Side-chain replacements in a minibinder against a Ferrovibrio thioesterase family protein

The target was a thioesterase family protein from Ferrovibrio: MQKQDDIFLYRYRVRWADLDPQNIVFNPNYYAFFDSALNDYMLAIGYSLREGLAGDGADMLAVHSEADFHASARLDDTLEIGVRLGRVGRSSFQLVFPLWRGPELLVAGRITYVAVGLESRRPIPVPPRFLVAIRNHAGAAAGSLMEA

The starting binder had 74 residues: SLSREERIAKLEEYLRKLQFVLANAQRMLAYLKNKVERHGSSKFIEKLIEYVKKRIKETIEEIEEVIKQIKALQ

Backbone model:
């Protein structure tokens, strides 16, 4: 996994409030970090929660998470969090959140979501426009890297 | 060996850390409850909420214990 593949990066500085008494980031905070990164990412790819998901009559619900921890985040670290598409099922999809400190990968988070109908709250197929938006952004990012 | 004053100072520093931890856990709980209100819940989110609630309770108990230790040294 290479950082240069993460053209979109959400930046966050670790604060005292993020740490437990052992000076380790309180694990639920990683979910909030990834969720914030996702919200900004969706705006960046032109498929927002409101105009994208809700416009397609859809919502997404986090149903599972896992993470590979390579090193600990520390006070005053500047974290940079990318968003990548992982596995895609019929109604489910996985997003991968590499979390960097400079060039060092600290955490690789993976959250599984289920696409649900906005009104029915039942699983629906992952909106094709969402998948297209993600893939188009990845293609544009690859083109941008080649031009650099 | 630390003096009485040095032990109190270390406990007071630890107390300040616990107060930050508590505030963060309370903000996280509010954040997660808002996610449930807006998007609905799942077993994953419910487990995360319960973990945060347990952390809040444990942190309050630890704060009370540290305050007791400081008083015992004064």
């Amino acid at each position: 996994m290479q950082k240069q593949d993460d053209i979109f990066l959400y930046r966050y500085r670790v604060r005292w409030a993020d740490l437990d008494p052992q000076n380790i980031v309180f694990n639920p905070n990683y979910y909030a970090f990834f969720d914030s990164a996702l919200n900004d990412y969706m705006l960046a790819i032109g498929y927002s929660l409101r105009e994208g998901l809700a416009g397609d009559g859809a919502d997404m619900l986090a149903v599972h998470s896992e993470a590979d921890f390579h090193a600990s985040a520390r006070l005053d670290d500047t974290l940079e969090i990318g968003v990548r598409l992982g596995r895609v099922g019929r109604s489910s999809f996985q997003l991968v959140f590499p979390l960097w400190r400079g060039p060092e990968l600290l955490v690789a988070g993976r959250i599984t979501y289920v696409a649900v109908g906005l009104e029915s709250r039942r699983p629906i197929p992952v909106p094709p426009r969402f998948l297209v938006a993600i893939r188009n952004h990845a293609g544009a990012a690859a083109g941008s890297l080649m031009e650099a | 060996s630390l003096s009485r004053e040095e032990r109190i100072a270390k406990l007071e520093e630890y107390l300040r850390k616990l107060q930050f931890v508590l505030a963060n856990a309370q903000r996280m709980l509010a954040y997660l409850k808002n996610k449930v209100e807006r998007h609905g819940s799942s077993k994953f989110i419910e487990k995360l909420i319960e973990y945060v609630k347990k952390r809040i309770k444990e942190t309050i108990e630890e704060i009370e214990e540290v305050i007791k230790q400081i008083k015992a040294l004064q």

The site combined a helical surface on the target (W16, A17, P28, N29, Y31, A32, D35, S36), a stretch of strand (D59, L61 to S65) and several loop residues (L19, D20, P21, N23, F26, R121). The binder lay against it with two helices and the loop between them. All structures and binding effects described here were computed, and none was measured. Each mutant was compared with the best design up to that point, called the reference.

With L32A, in its first helix, the binder was predicted to grip the target worse. The leucine had rested against target Y31, and with alanine the complex could no longer be placed with confidence. A methyl group probably fell short of the aromatic ring that leucine had covered.

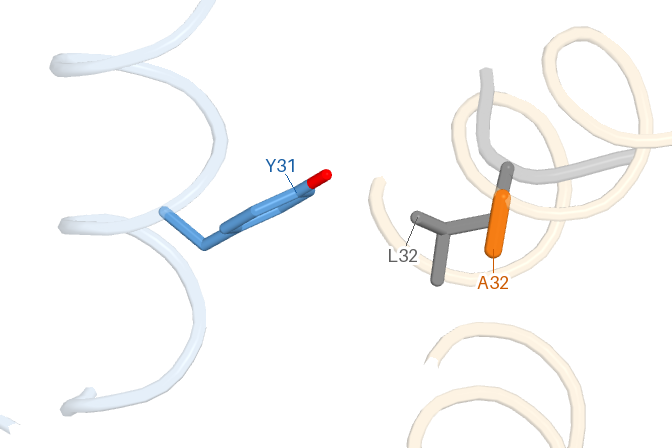
L32A beside target Y31, with the old side chain in gray, the new one in orange and the target in blue. These views use one predicted model apiece and draw its polar contacts as dashes; the text follows the consensus of the predictions, so the two can differ.

With M28L in the first helix and R55Y in the second, the predicted affinity rose. Binder M28 had touched target P28, N29 and A32, whereas leucine lay against F26 and P28. Tyrosine at 55 kept the arginine's contact with target F26. Elsewhere, binder K17 gained a hydrogen bond to target N23 and binder L18 reached target P21, while the contact between the two chains' Y31 residues disappeared. A branched aliphatic group and an aromatic ring plausibly suited the nonpolar F26–P28 patch, though their contributions could not be separated. This mutant became the reference.

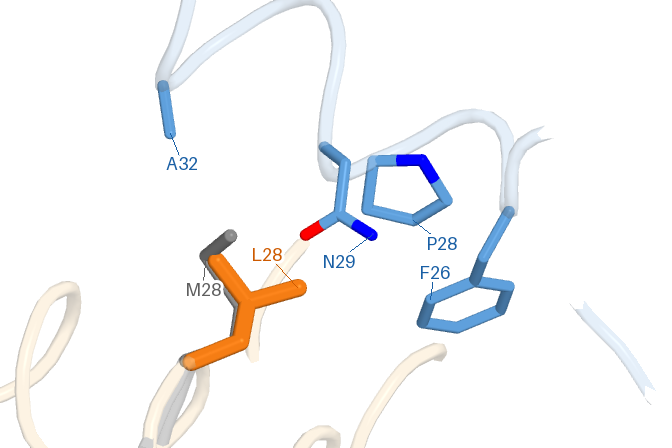
M28L with target F26, P28, N29 and A32.

The model suggested that K17I with L28W, both in the first helix, left affinity far lower than before. Binder K17 had lain along target W16 and P21 while bonding to N23, and L28 had sat on target F26 and P28. No reliable pose emerged for the mutant. Isoleucine could not make the lysine's hydrogen bond, and the indole may have been too large for the leucine's space, so either could have been responsible.

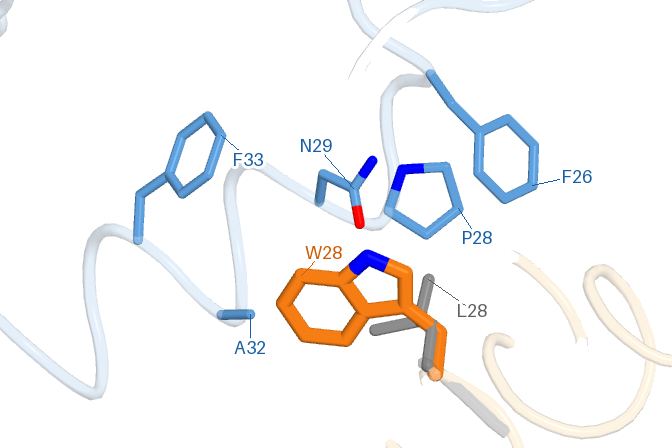
L28W laid onto the earlier design's pose, with target F26, P28, N29, A32 and F33.

With R16M and F44Y, the binder's modelled grip was about the same. Binder position 16 only grazed target W16 as either residue. F44, early in the second helix, lay against target Y31 and the strand from A62 to S65, and tyrosine kept those contacts while adding a hydrogen bond to S65. The bond from binder K17 to target N23 was lost, however. The site apparently had room for a hydroxyl, but the pair brought no net gain and was not kept.

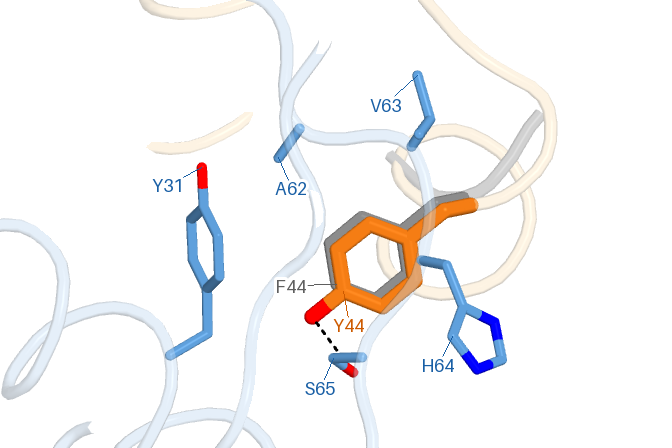
F44Y with target Y31 and A62 to S65.

When F44Y was paired with Y31K in the first helix, the predicted affinity fell. Binder Y31 had packed against target A32 and D35 and hydrogen-bonded to the aspartate, whereas lysine merely brushed A32 and S36, forming no salt bridge despite its charge. Y44 again bonded to target S65, but binder K17 lost its bond to target N23 and binder S42 its contact with target L61. Since F44Y had been tolerated in the previous mutant, losing the ring at 31 seemed the likelier cause, though it was not tested alone.

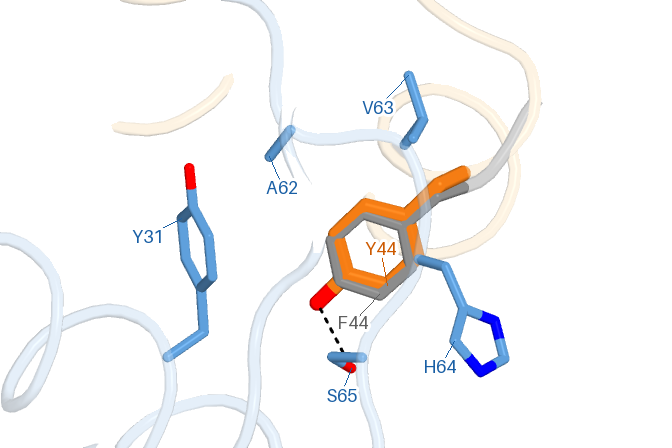
F44Y, from the mutant that also carried Y31K, with target Y31 and A62 to S65.

The model suggested that F44H alone left affinity far lower than before. The phenyl ring had bridged target Y31 and the A62–S65 strand, and with histidine the binder found no dependable position. Imidazole is flat too, but smaller and much more polar. Taken with the tyrosine mutants, this implied a need for a large, mostly hydrophobic ring, with polarity tolerated at its tip.

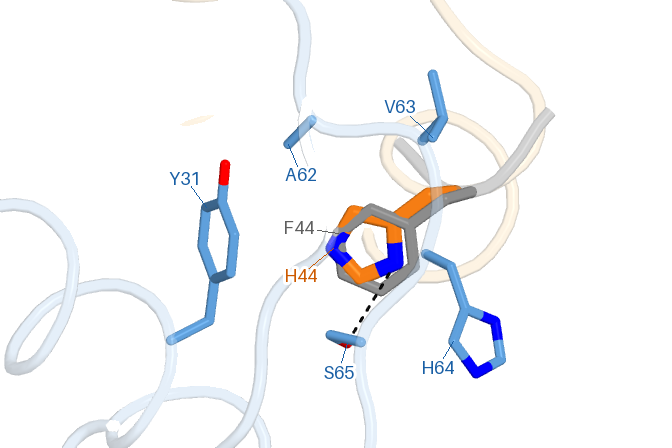
F44H with target Y31 and A62 to S65.

With R7Q, near the start of the first helix, the binder was expected to grip about as well as the reference. Neither side chain made a lasting contact with the target, which presumably explained why the charge mattered so little. The arginine stayed.

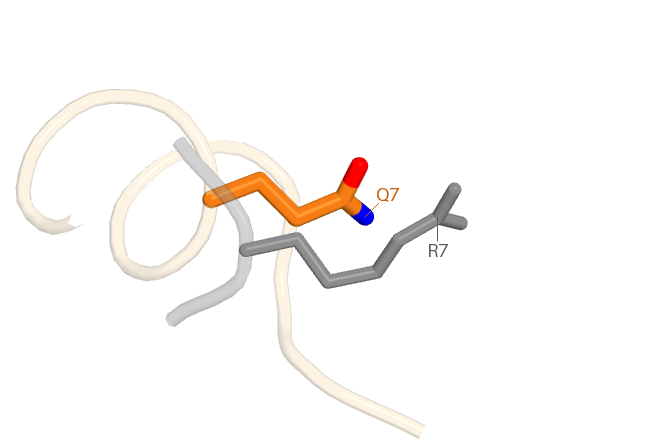
R7Q, with no target residue near enough to be drawn.

With N24D, midway along the first helix, the computed affinity fell steeply. The asparagine had packed against target A17, and the aspartate mutant gave no trustworthy pose. The two side chains are almost the same size, so charge was the natural suspect. A carboxylate is costly to strip of water, and this one would have sat near target D18.

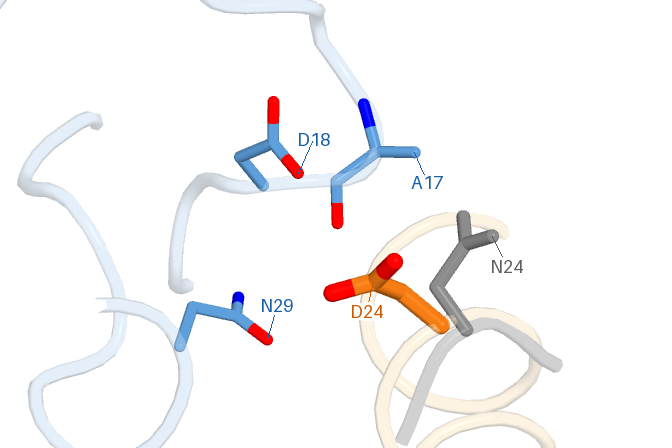
N24D laid onto the earlier design's pose, with target A17, D18 and N29.

The model suggested that Y31H with Y55W left affinity far below that of the reference. Binder Y31 had engaged target A32 and D35, and Y55 had rested on target F26, but the mutant's placement was uncertain. Histidine may have been too short to reach D35 as the phenol had, or tryptophan too broad for the space by F26.

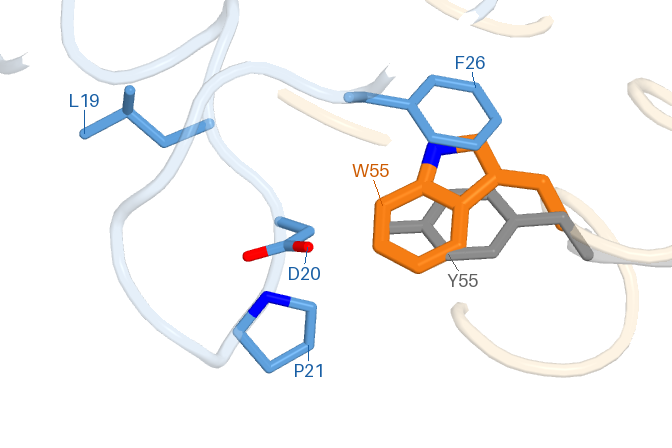
Y55W with target L19, D20, P21 and F26.

With F44L and V52A, both in the second helix, the predicted grip was far worse. Besides the ring's contacts with target Y31 and the strand, the reference had V52 against target F26 and P28. The mutant did not settle into a credible complex. Both replacements remained nonpolar but removed bulk, suggesting that hydrophobicity without the right shape was insufficient in at least one of these places.

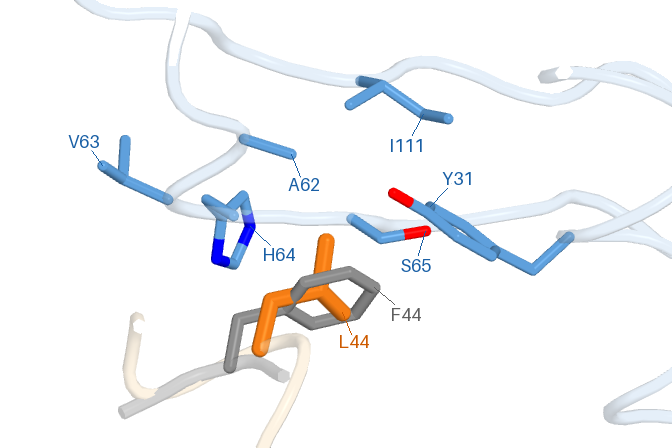
F44L with target Y31, A62 to S65 and I111.

With K17V and L28F, the predicted affinity dropped sharply. The lysine's contacts with target W16, P21 and N23, and the leucine's with F26 and P28, gave way to a complex that could not be modelled reliably. As with K17I and L28W, a short branched residue at 17 had come with an aromatic one at 28, so loss of reach and crowding remained equally possible explanations.

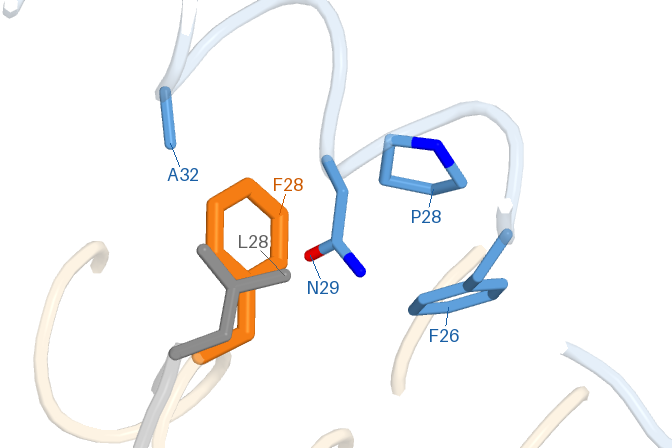
L28F with target F26, P28, N29 and A32.

The model suggested that N24G left affinity far higher than before. Where asparagine had packed on target A17, glycine scarcely touched it. Binder K35 added packing to its salt bridge with target D35, and binder V52 lost contact with target F26. Those shifts hardly explained so large a gain, particularly as glycine usually destabilizes a helix. One reading, consistent with N24D, was that a polar side chain fitted badly this close to the target, and removing it let the helix seat more comfortably. This mutant became the reference.

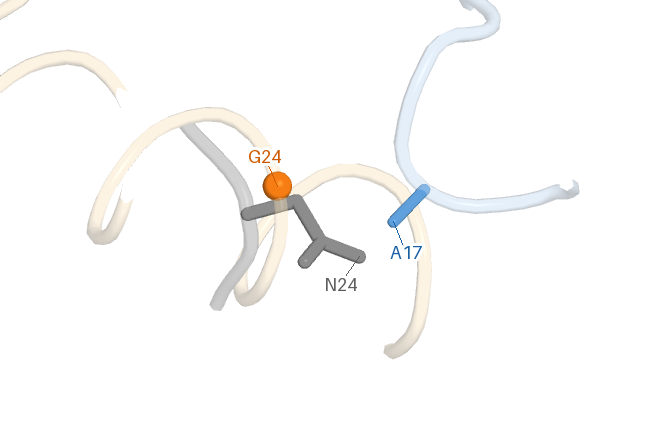
N24G beside target A17.

With Y14I and K35R, both in the first helix, the binder was predicted to hold the target less well. Y14 had just reached target P21, and isoleucine made no steady contact. Arginine kept the salt bridge to target D35 but lost the lysine's packing against it, while binder V52 regained target F26. Preserving the charge was thus not enough for this pair, and either small loss of packing might have mattered.

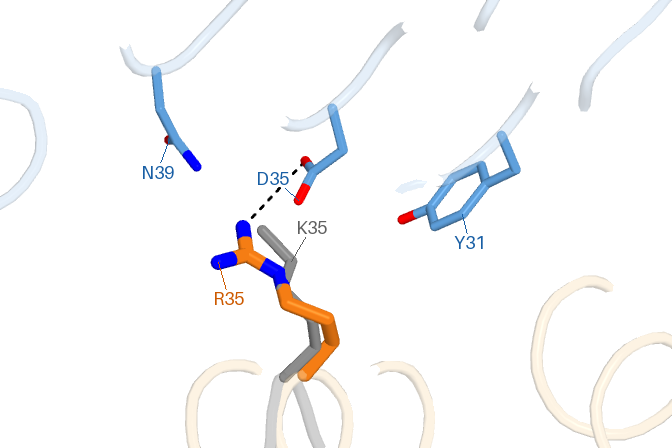
K35R with target Y31, D35 and N39.

With F20Y and V21A, neighbours in the first helix, the predicted affinity rose. Tyrosine packed on target W16 as phenylalanine had. Valine had touched target D20 and P21, and alanine kept only P21. Binder Y14 now packed properly on that proline, and binder V52 on target F26. The smaller residue may have let the helix settle against the loop, although the added hydroxyl could also have contributed. Both replacements passed into the reference.

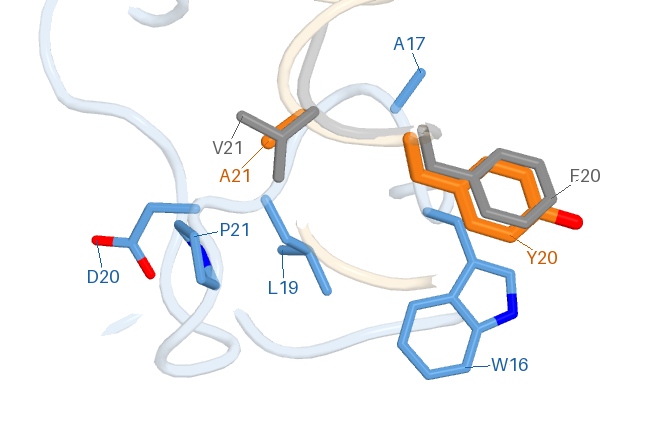
V21A and F20Y with target W16, A17, L19, D20 and P21.

The model suggested that Y31Q with F44M left affinity far lower than before. The binder's tyrosine had held target A32 and D35, and its phenylalanine target Y31 and the strand. Without them, no convincing pose was found. Glutamine can hydrogen-bond and methionine is hydrophobic, but both are flexible and neither offers an aromatic face, which may have been what one or both sites needed.

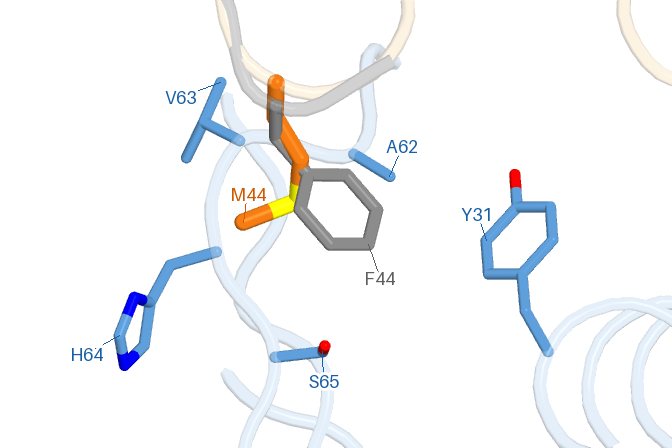
F44M laid onto the earlier design's pose, with target Y31 and A62 to S65.

With G24D and R27I, in the first helix, the modelled grip was much weaker. The glycine had been skimming target A17, and R27 had no persistent partner on the target. The mutant's binding mode was unresolved. Aspartate at 24 had already been very damaging on its own, making it the likelier cause, though an effect of R27I could not be excluded.

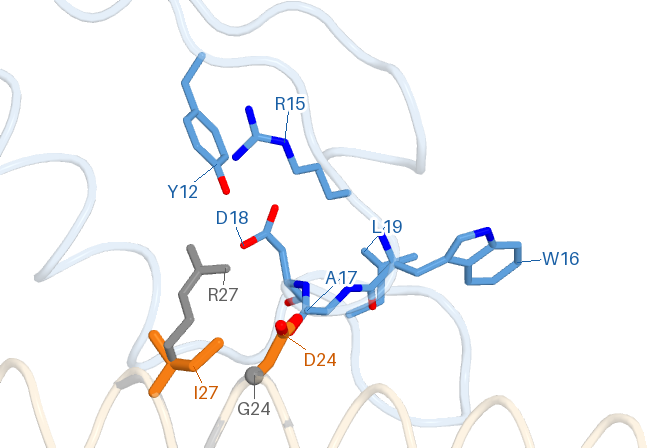
G24D and R27I laid onto the earlier design's pose, with target Y12 and R15 to L19.

With A21T in the first helix and E61K in the second, the predicted affinity stayed about where it was. Threonine kept the alanine's contact with target P21 and added a hydrogen bond to the backbone of target L19. Binder position 61 stayed clear of the target with either charge. The new bond may only have repaid the cost of burying a hydroxyl, and the pair was not kept.

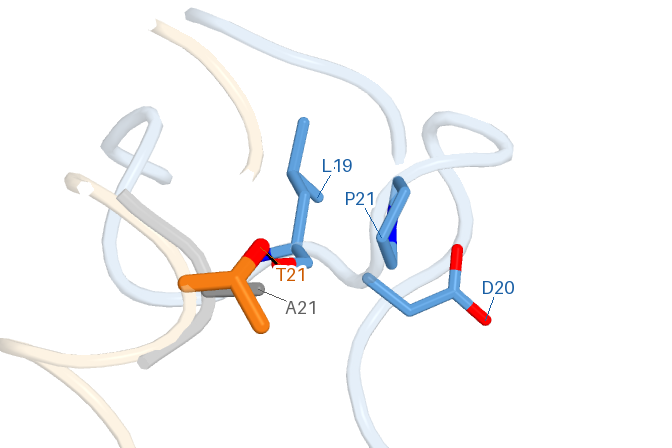
A21T with target L19, D20 and P21.

The best design carried F20Y, V21A, N24G, M28L and R55Y. It was predicted to bind far better than the starting binder, with a confidently modelled interface: SLSREERIAKLEEYLRKLQYALAGAQRLLAYLKNKVERHGSSKFIEKLIEYVKKYIKETIEEIEEVIKQIKALQ

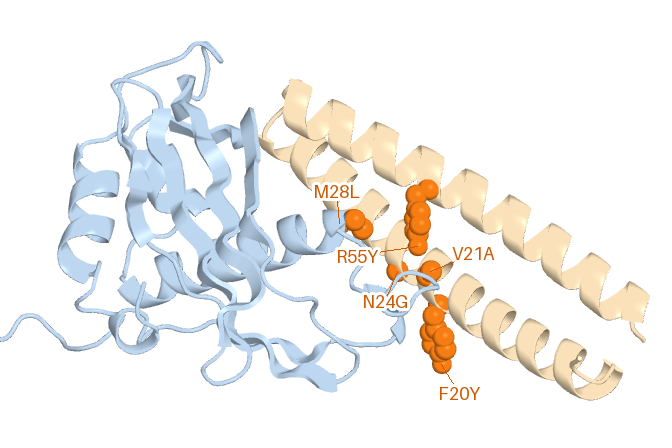
The final complex, with the target in pale blue, the binder in pale orange and the side chains that differ from the start as orange spheres.

Taken together, the predictions favored close nonpolar packing around target Y31 and the neighbouring strand, supplied by phenylalanine at binder 44 (tyrosine seemed tolerated), leucine at 32, I45 and L48. On target F26 and P28 they favored leucine at binder 28, supported by L48, Y51, V52 and Y55. Target D35 was best served by tyrosine at binder 31 and lysine at 35. Binder H39 bonded to target D59 and R121, and binder S42 to the backbone of target A62, though neither was varied. Where the first helix passed target A17 and P21, the favored binder residues were small, glycine at 24 and alanine at 21, with Y14 and L18 covering the proline and Y20 on target W16.

The clearest things for a binder to avoid, on these predictions, were aspartate at 24, histidine at 44 and trimming L32 to alanine. Other nonaromatic residues at 44, any departure from tyrosine at 31, and aromatics at 28 combined with loss of K17 also fared poorly, though only in paired replacements. Changing the charge at binder 7 or 61, away from the target, offered no predicted benefit.